How can an antibody grip a largely helical surface where greasy methionines and aromatic rings lie beside charged side chains and exposed backbone? That is the problem posed by this site on a YCII-related domain-containing protein from Alphaproteobacteria.

Target sequence: MAMKTFLALYMGSDTPMDPSSLSDETKTKGMAAWGQWMADHAAAVVDGGGPLGKTKKTGADGVSDIRNRVAGYVIVRAESHEAAAAMFENHPHFAIFPGDSVEIMERLPVPGQG

Starting antibody Fv: VH: EVQLQQSGAELVKPGASVKLSCTASGFTFTDYFMHWVKQRPEQGLEWIGRIAAKNGYTKYDPKFQGKATITADTSSNAAYLQLSSLTSEDTAVYFCAREDFPFDYWGQGTLVTVSS VL: DIVLTQSPASLAVSLGQRATISCRASESLEFYGFDLLHWYQQKPGQPPKLLIYRADKLASGIPTRFSGSGSRTDFTLTINPVEADDVATYYCQQLGFDSVAFGGGTKLEIK

Modelled complex:
């Protein structure tokens, strides 16, 4: 079966997170659940990704510092977009930590490479 | 009480292999990651890799790819570290550790001496 | 890959004085507003023992004269006051989901 590659973006909320709002219990539980997610999907993970830092935007007006809602990423393989999305059901990013969602997009082939 | 009991010291010849064990008690082994750490004489700590006891998923530091193999046996609550093609650079104490973010419990260490 | 740089490599401190050990990360260790940075103490012939987790939380059974501070890339372990029992090597650690890094260690001695 042909496996497809997907970029999954961990999306934060519109409101900046208050670090003091997370209990030690929540931090421990969330870390454990995230580690278990990585272990459960090890065969499918192409790039374990990680949190992303500050954003610079290079555009027609030059380089500027901006803020977007992308907090991190992971790259996975799956047989379909539906299968890739299902991997993130109840993900600790939004089920335990105060993340918003995970957005999953297929990495399309570069033209001429197949 | 949580305990990680490691196997005894090993004296081995270059080119051989060795398999070290780390037996867990006092906690549900399958709920945790187990790590292996190398420490050469008078040197710092080097992470080798980890295993998820539940399903056997491993991750290794690139320096130990092909050198180390980590396994676990849930029936005996033990993690294992196999080192292959031993050289003098492998002479070290090897620790196992439980991850509960951070490494909250460590084994006592196993000395491996590679001597021609 | 994350590199942790500890300084100094060795430190001699008089009993009753303050010891300060630095750990600098090559990139931010922040995750959801807390830091994936831990500190361990290792006495000769013993395994490492957890001192501080998530930069500033004191591990169970560890005296309050140990404290951690810092964030993102710059972290500090403070021992105040230093006692004879504190002769050891101290390591910082980054513990991620796909990677683990240790600092090079700082050997503390009493002068």
């Amino acid at each position: 079966m042909a496996m497809k590659t997907f970029l999954a973006l961990y999306m934060g909320s519109d409101t900046p997170m208050d670090p003091s709002s997370l209990s030690d219990e929540t931090k421990t539980k969330g870390m454990a659940a995230w580690g278990q997610w990585m272990a459960d999907h090890a065969a499918a993970v192409v790039d374990g990704g990680g949190p992303l830092g500050k954003t610079k935007k290079t555009g027609a007006d030059g380089v500027s510092d901006i803020r977007n809602r992308v907090a991190g990423y992971v790259i996975v393989r799956a047989e379909s977009h539906e299968a890739a999305a299902a991997m993130f059901e109840n993900h600790p990013h939004f089920a335990i930590f105060p993340g918003d969602s995970v957005e999953i997009m297929e990495r399309l082939p570069v033209p001429g490479q197949g | 009480e949580v305990q990680l009991q490691q196997s005894g010291a090993e004296l081995v010849k270059p080119g051989a292999s060795v398999k070290l064990s780390c037996t867990a008690s006092g906690f549900t082994f399958t709920d945790y990651f187990m790590h292996w750490v190398k420490q050469r004489p008078e040197q710092g700590l080097e992470w080798i890799g980890r295993i998820a006891a539940k399903n056997g998923y491993t991750k290794y530091d690139p320096k130990f790819q092909g050198k180390a193999t980590i396994t676990a046996d849930t029936s005996s609550n033990a993690a294992y570290l196999q080192l292959s093609s031993l050289t003098s650079e492998d002479t070290a104490v090897y620790f196992c550790a439980r991850e509960d973010f951070p490494f909250d419990y460590w084994g006592q260490g196993t000395l491996v001496t590679v001597s021609s | 890959d994350i590199v942790l740089t500890q300084s100094p490599a060795s430190l001699a401190v008089s009993l009753g004085q303050r010891a300060t050990i630095s750990c600098r990360a090559s990139e931010s260790l922040e995750f959801y507003g807390f830091d994936l940075l831990h500190w361990y103490q290792q006495k000769p012939g013993q395994p490492p023992k957890l001192l501080i987790y998530r930069a500033d939380k004191l591990a169970s059974g560890i005296p309050t004269r140990f404290s951690g501070s810092g964030s993102r890339t710059d972290f500090t372990l403070t021992i105040n006051p230093v006692e004879a029992d504190d002769v050891a090597t101290y390591y910082c650690q980054q513990l991620g989901f796909d990677s683990v890094a240790f600092g090079g260690g700082t050997k503390l001695e009493i002068k």

All structures and binding outcomes here are computational predictions, and none has been measured. Residues are numbered sequentially along each chain, without an antibody numbering scheme. Each mutant is built from and compared with the incumbent, the best design so far.

## Mutant 1

Problem: Heavy-chain Thr58 has no steady target contact, heavy-chain Asp100 grazes target Thr28, and light-chain Asp98 grazes target Met38 and Gly48. What follows from Thr58 to Ala, Asp100 to Tyr and Asp98 to Asn?

Solution: Predicted affinity rises, making this the incumbent. Tyr100 packs against Thr28, Asn98 makes only glancing contacts, and Ala58 makes none. Added packing or the removal of negative charge may help, but the contributions cannot be separated.

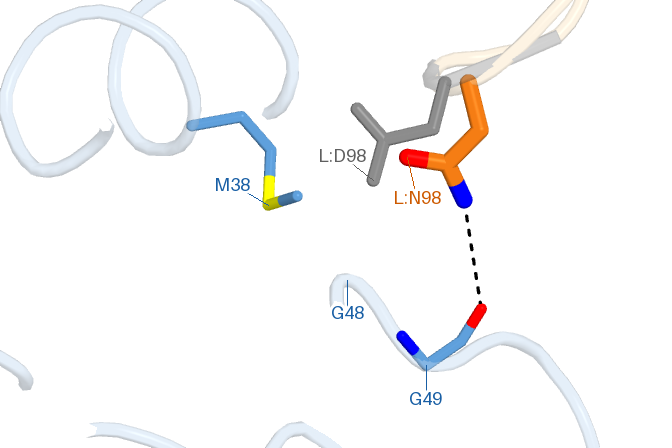
Light-chain Asp98 to Asn near target Met38, Gly48 and Gly49, with the old side chain gray, the new one orange and target residues blue. The close-ups each come from a single predicted structure, whose polar contacts are dashed; some don't hold up in repeat predictions, and the text doesn't count them.

## Mutant 2

Problem: Light-chain Lys57 rests against target Asp24. What does Lys57 to Ser do?

Solution: The mutation is predicted to be neutral, and the incumbent stays. Serine only brushes Asp24, while light-chain Phe34 gains target Leu22. The lysine seems dispensable, perhaps because light-chain Arg54 already engages Asp24.

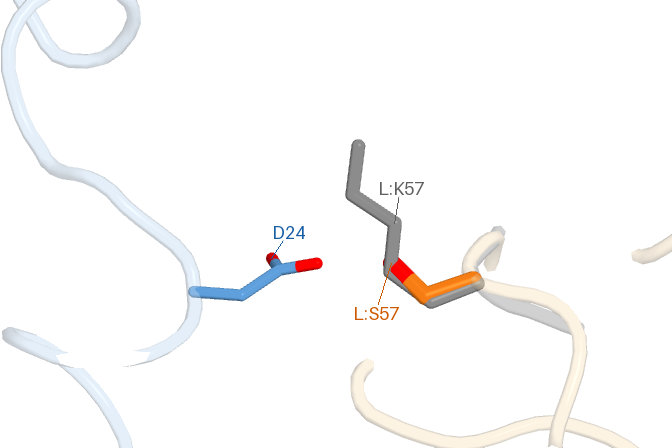
Light-chain Lys57 to Ser beside target Asp24.

## Mutant 3

Problem: Heavy-chain Phe101, in CDR-H3, packs against target Met31. How does Phe101 to His fare?

Solution: Predicted affinity holds level, so the incumbent stands. Histidine also packs against Met31, suggesting that either flat ring serves.

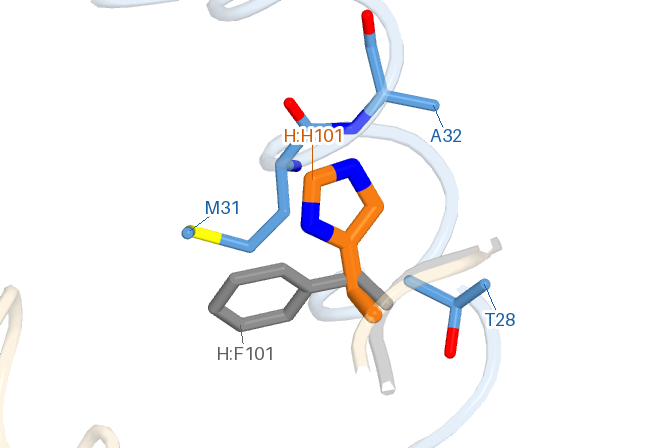
Heavy-chain Phe101 to His near target Thr28, Met31 and Ala32.

## Mutant 4

Problem: Heavy-chain Phe33 lies across target Gly35 and Ala39. What is the effect of Phe33 to Asn?

Solution: It is expected to reduce affinity and is dropped. Asparagine hydrogen-bonds to target Gln36 and the Gly35 backbone. These bonds probably repay less than a ring covering the flat patch that small residues leave on a helix.

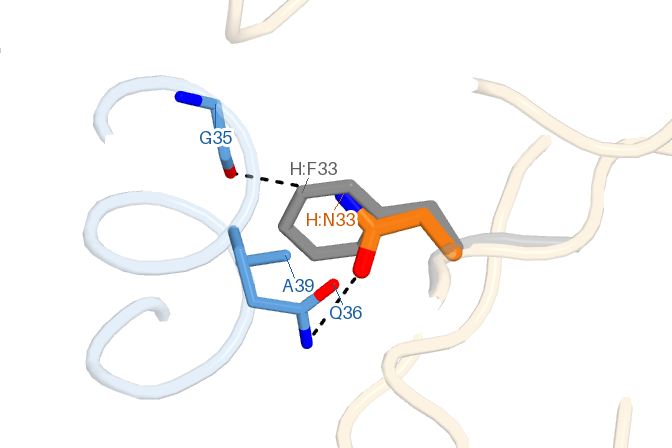
Heavy-chain Phe33 to Asn near target Gly35, Gln36 and Ala39, with the old binder laid onto the new pose.

## Mutant 5

Problem: Light-chain Lys57 still sits against target Asp24. What about Lys57 to Thr?

Solution: Predicted affinity is essentially unchanged, and the incumbent remains. Like serine, threonine scarcely reaches Asp24, again suggesting a tolerant position.

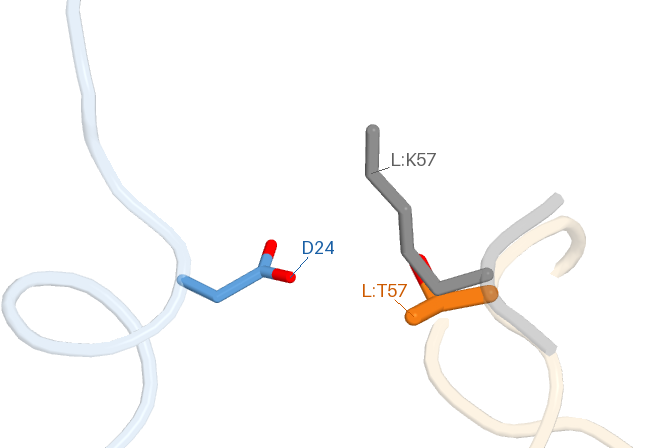
Light-chain Lys57 to Thr beside target Asp24.

## Mutant 6

Problem: Heavy-chain Tyr32 and Ala53 lack steady target contacts, heavy-chain Phe101 touches target Met31, and light-chain Lys57 touches target Asp24. What happens with Tyr32 to His, Ala53 to Pro, Phe101 to His and Lys57 to Ser?

Solution: The set is predicted to stabilize the complex and becomes the incumbent. His101 keeps Met31, while the other new residues make no steady contact. Light-chain Phe34 gains target Leu22 and light-chain Tyr53 gains Asp24, but both also did so in neutral mutant 3. The contacts leave the improvement unexplained.

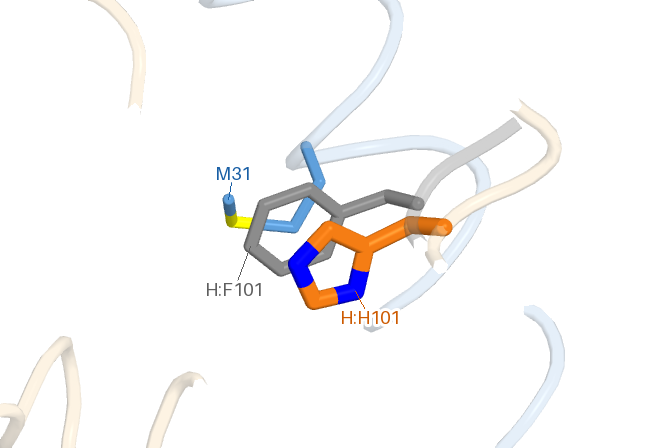
Heavy-chain Phe101 to His against target Met31.

## Mutant 7

Problem: Light-chain Gly33, in CDR-L1, skims target Met17 and Pro19. What does Gly33 to Ile bring?

Solution: Predicted affinity falls, and the glycine stays. Isoleucine packs against target Met17, Pro19 and Leu22, but light-chain Tyr32 loses target Trp34 and light-chain Phe34 loses Leu22. The branched side chain may displace its aromatic neighbors.

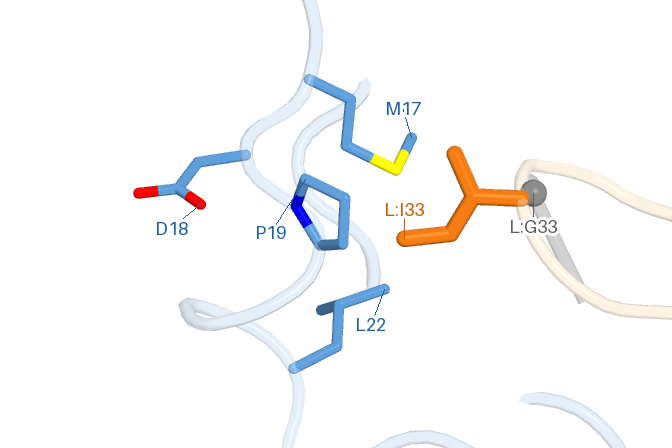
Light-chain Gly33 to Ile near target Met17, Asp18, Pro19 and Leu22.

## Mutant 8

Problem: Light-chain Phe34 packs against target Leu22, Lys27, Met31 and Phe97. Heavy-chain Phe29 and light-chain Asp56 have no steady target contact. How do Phe34 to Met, Phe29 to Ile and Asp56 to Ser fare?

Solution: They are predicted to be deleterious and are discarded. Methionine keeps the ring's partners except Leu22, and light-chain Phe31 shifts from target Phe97 to Pro51. Altered packing may contribute, though the other mutations could act indirectly.

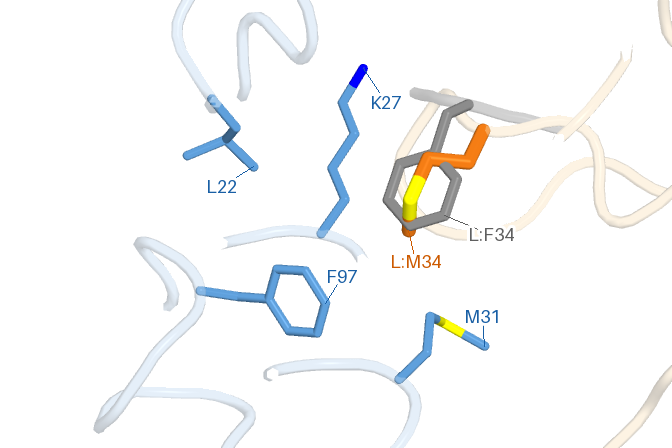
Light-chain Phe34 to Met among target Leu22, Lys27, Met31 and Phe97.

## Mutant 9

Problem: Heavy-chain Asn55 hydrogen-bonds to the target Ala39 backbone, and heavy-chain Tyr57 covers target Ala39 and Ala42. Light-chain Phe34 keeps its place by target Leu22 and Met31, while light-chain Phe97 meets target Met31, Trp34 and Gly35. What follows from Asn55 to Phe, Tyr57 to Asn, Phe34 to Tyr and Phe97 to Met?

Solution: Predicted affinity falls sharply, and the incumbent stays. Phe55 packs against target Asp40 without the backbone bond, Asn57 keeps only Ala42, Tyr34 loses Leu22, and Met97 keeps only Trp34. Losses across both chains probably add up.

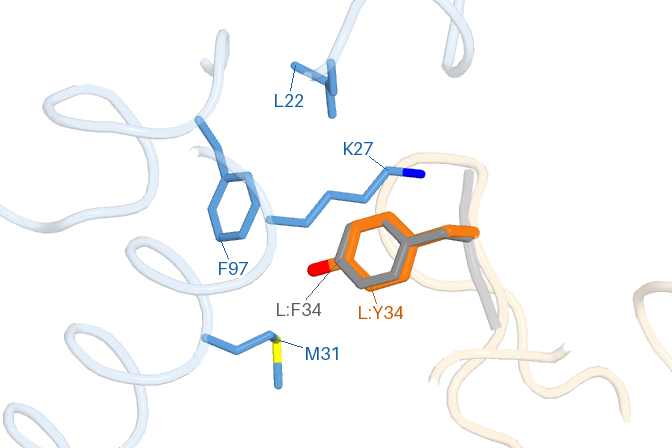
Light-chain Phe34 to Tyr among target Leu22, Lys27, Met31 and Phe97.

## Mutant 10

Problem: Heavy-chain Lys54 touches target Gln36, and heavy-chain Asn55 bonds to the target Ala39 backbone. Light-chain Tyr32 packs against target Met17, Trp34, His93 and Phe97 and hydrogen-bonds to His93, while light-chain Phe34 reaches target Leu22 and Met31. What do Lys54 to Leu, Asn55 to Leu, Tyr32 to Phe and Phe34 to Val do?

Solution: The combination is predicted to destabilize the complex and is set aside. The leucines make little contact, and Val34 loses Leu22. Phe32 keeps Trp34 but moves toward target Tyr10 and Pro51. The lost hydrogen bonds are one plausible cost.

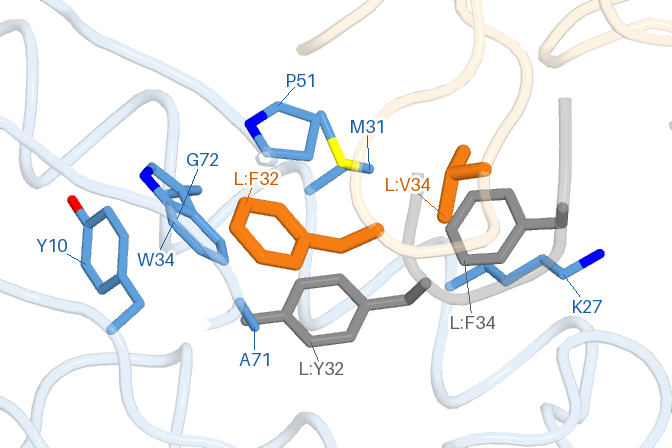
Light-chain Tyr32 to Phe and Phe34 to Val near target Tyr10, Lys27, Met31, Trp34 and Pro51.

## Mutant 11

Problem: Heavy-chain Phe33 covers target Gly35 and Ala39, heavy-chain Tyr100 touches target Thr28, and light-chain Phe34 lies against target Leu22, Lys27, Met31 and Phe97. How do Phe33 to Tyr, Tyr100 to Gln and Phe34 to Tyr turn out?

Solution: They are expected to reduce affinity greatly and are not kept. Tyr33 loses Gly35, Gln100 has no steady contact, and Tyr34 loses Leu22. A hydroxyl may be costly in this greasy patch, but light-chain Tyr34 is never tested alone.

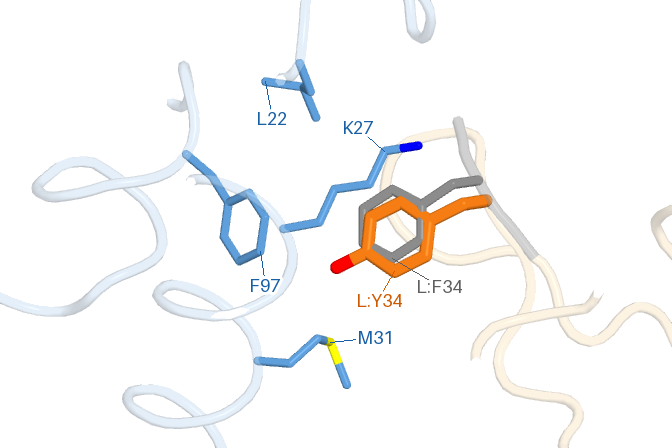
Light-chain Phe34 to Tyr beside target Leu22, Lys27, Met31 and Phe97.

## Mutant 12

Problem: Heavy-chain His101 and light-chain Phe34 both pack against target Met31, the latter also reaching target Leu22. Light-chain Ala59 has no steady contact. What comes of His101 to Phe, Phe34 to Met and Ala59 to Gln?

Solution: Predicted affinity drops, leaving the incumbent in place. The restored heavy-chain ring keeps Met31, but the new methionine misses Leu22 and light-chain Phe31 loses target Phe97. The resemblance to mutant 8 casts suspicion on Phe34 to Met without isolating it.

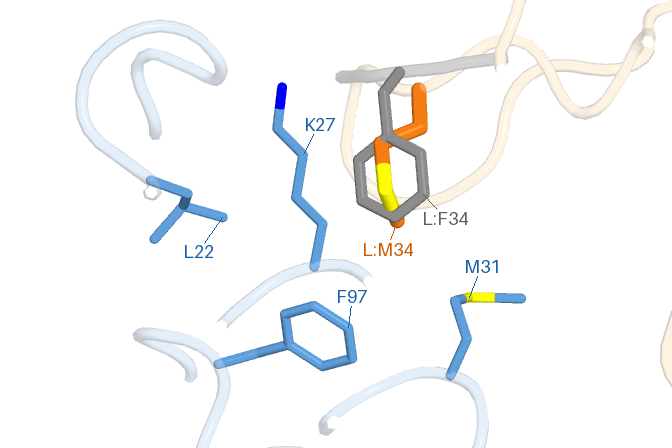
Light-chain Phe34 to Met near target Leu22, Lys27, Met31 and Phe97.

## Mutant 13

Problem: Heavy-chain Tyr57 covers target Ala39 and Ala42. Light-chain Tyr32 bonds to target His93, light-chain Gly33 skims target Met17 and Pro19, and light-chain Phe34 spans target Leu22 and Met31. What results from Tyr57 to Asp, Tyr32 to Val, Gly33 to Ala and Phe34 to Leu?

Solution: The set is predicted to be neutral, so the incumbent stands. Asp57 loses Ala42, Val32 loses His93 but packs against target Trp34 and Phe97, and Leu34 loses Leu22. Ala33 now packs against Pro19, and light-chain Phe97 gains target Met38, which may compensate. Neither the His93 bond nor the Leu22 contact appears indispensable.

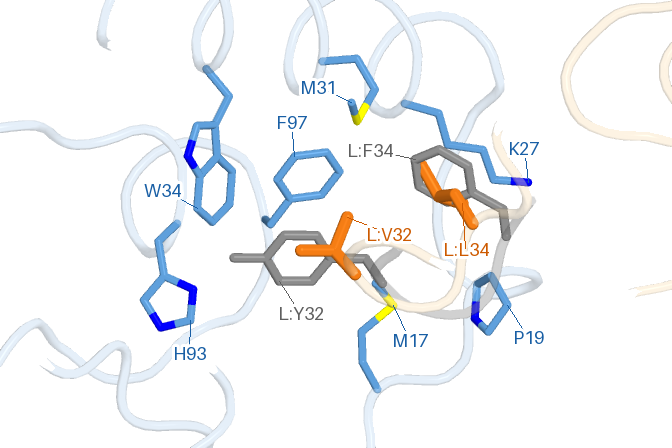
Light-chain Tyr32 to Val and Phe34 to Leu near target Met17, Pro19, Lys27, Met31, Trp34, His93 and Phe97.

## Mutant 14

Problem: Heavy-chain Asn55 bonds to the target Ala39 backbone, heavy-chain Tyr57 covers target Ala39 and Ala42, and light-chain Tyr32 meets target Met17, Trp34, His93 and Phe97. What about Asn55 to Gly, Tyr57 to Phe and Tyr32 to Ile?

Solution: These mutations are predicted to be deleterious and are dropped. Gly55 makes no steady contact, Phe57 keeps only Ala42, and Ile32 gives up Trp34 and His93. The missing backbone bond and reduced packing may both matter.

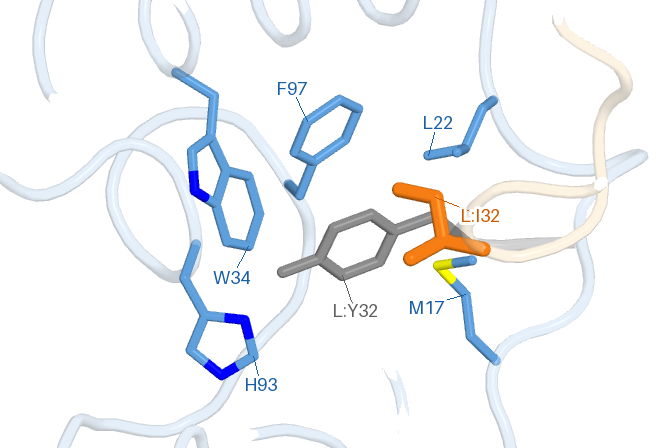
Light-chain Tyr32 to Ile near target Met17, Leu22, Trp34, His93 and Phe97.

## Mutant 15

Problem: Heavy-chain Pro102, in CDR-H3, has no steady target contact. What does Pro102 to Val do?

Solution: It is expected to enhance affinity, and this mutant becomes the incumbent. Valine makes no steady contact either. Heavy-chain Asp31 gains a hydrogen bond to target Gln36, heavy-chain Phe33 trades target Gly35 for Met38, and heavy-chain Tyr100 leaves target Thr28. Removing proline's backbone constraint may let the heavy chain settle differently.

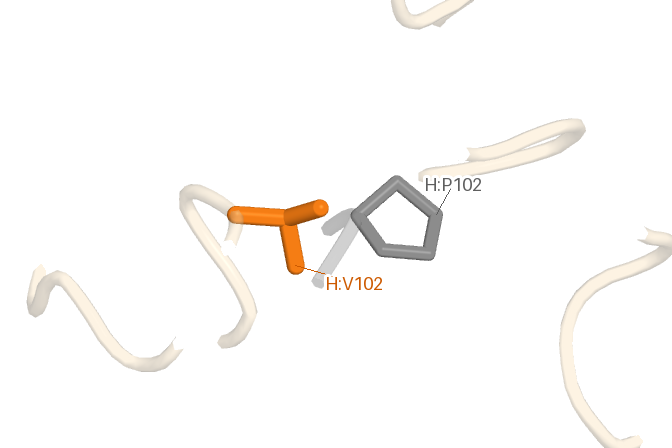
Heavy-chain Pro102 to Val, with no target residue close enough to be drawn.

## Mutant 16

Problem: Heavy-chain Asn55 now hydrogen-bonds to the backbone of target Ala39 and Asp40. How does Asn55 to Arg fare?

Solution: The mutation is predicted to destabilize the complex, so asparagine stays. Despite its opposite charge, arginine only grazes Asp40, and heavy-chain Lys54 stops packing there. A short amide apparently suits this backbone, consistent with the bond's loss in the Phe, Leu and Gly variants.

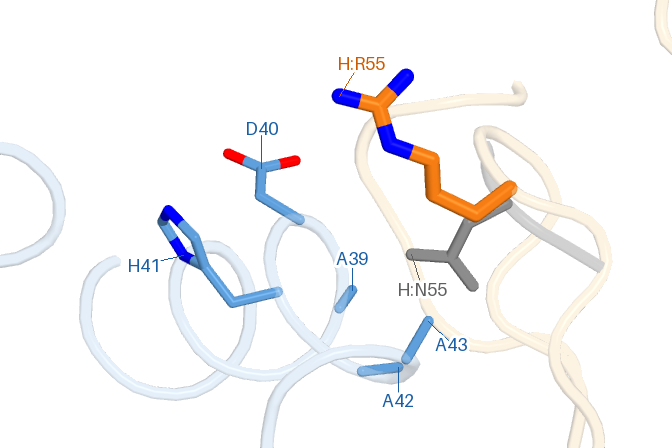
Heavy-chain Asn55 to Arg near target Ala39, Asp40, His41, Ala42 and Ala43.

## Mutant 17

Problem: In the light chain, Tyr32 packs against target Met17, Trp34 and Phe97 and bonds to target His93. Light-chain Phe34 and Leu36 touch target Met31, and light-chain Asn98 bonds to the backbone of target Gly48 and Gly49. What follows from Tyr32 to Arg, Phe34 to Leu, Leu36 to Ile and Asn98 to Gly?

Solution: Predicted affinity falls, and the incumbent remains. Leu34 and Ile36 preserve their predecessors' contacts. Arg32 keeps Trp34 and the His93 bond but loses Met17 and Phe97, while Gly98 loses the backbone bonds. Either loss could contribute.

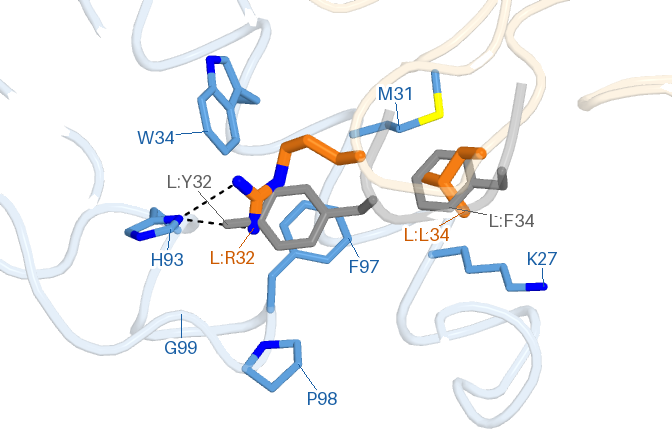
Light-chain Tyr32 to Arg and Phe34 to Leu near target Lys27, Met31, Trp34, His93 and Phe97.

## What the predictions favor

Mutant 15 is the best design overall, with predicted affinity far above the start and a confidently modelled interface. It carries the mutations of mutants 1, 6 and 15.

Final design: VH: EVQLQQSGAELVKPGASVKLSCTASGFTFTDHFMHWVKQRPEQGLEWIGRIAPKNGYAKYDPKFQGKATITADTSSNAAYLQLSSLTSEDTAVYFCAREYHVFDYWGQGTLVTVSS VL: DIVLTQSPASLAVSLGQRATISCRASESLEFYGFDLLHWYQQKPGQPPKLLIYRADSLASGIPTRFSGSGSRTDFTLTINPVEADDVATYYCQQLGFNSVAFGGGTKLEIK

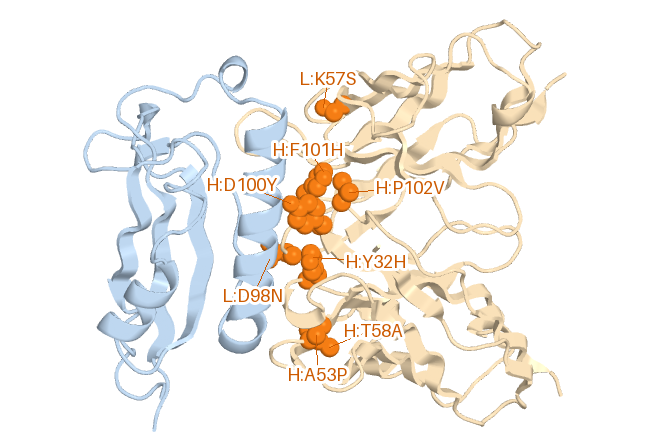
The final complex, with the target pale blue, the binder pale orange and side chains that differ from the start as orange spheres.

The predictions favor a hydrophobic, largely aromatic core around target Met31, Trp34 and Phe97, supplied by light-chain Phe31, Tyr32, Phe34, Leu36 and Phe97, with His or Phe at heavy-chain 101. They also favor heavy-chain Phe33 over target Met38 and Ala39, and Val over Pro at heavy-chain 102.

At the edges, the modelled interface uses short amides to meet target backbone: heavy-chain Asn55 at Ala39 and Asp40, and light-chain Asn98 at Gly48 and Gly49. Light-chain Arg54 pairs with target Asp24 and heavy-chain Lys54 with target Asp40, whereas light-chain 57 needs no charge.

The predictions disfavor bulk at light-chain 33, a small polar residue at heavy-chain 33, and replacing heavy-chain Asn55. On weaker evidence from combined mutations, they also discourage Tyr or Met at light-chain 34.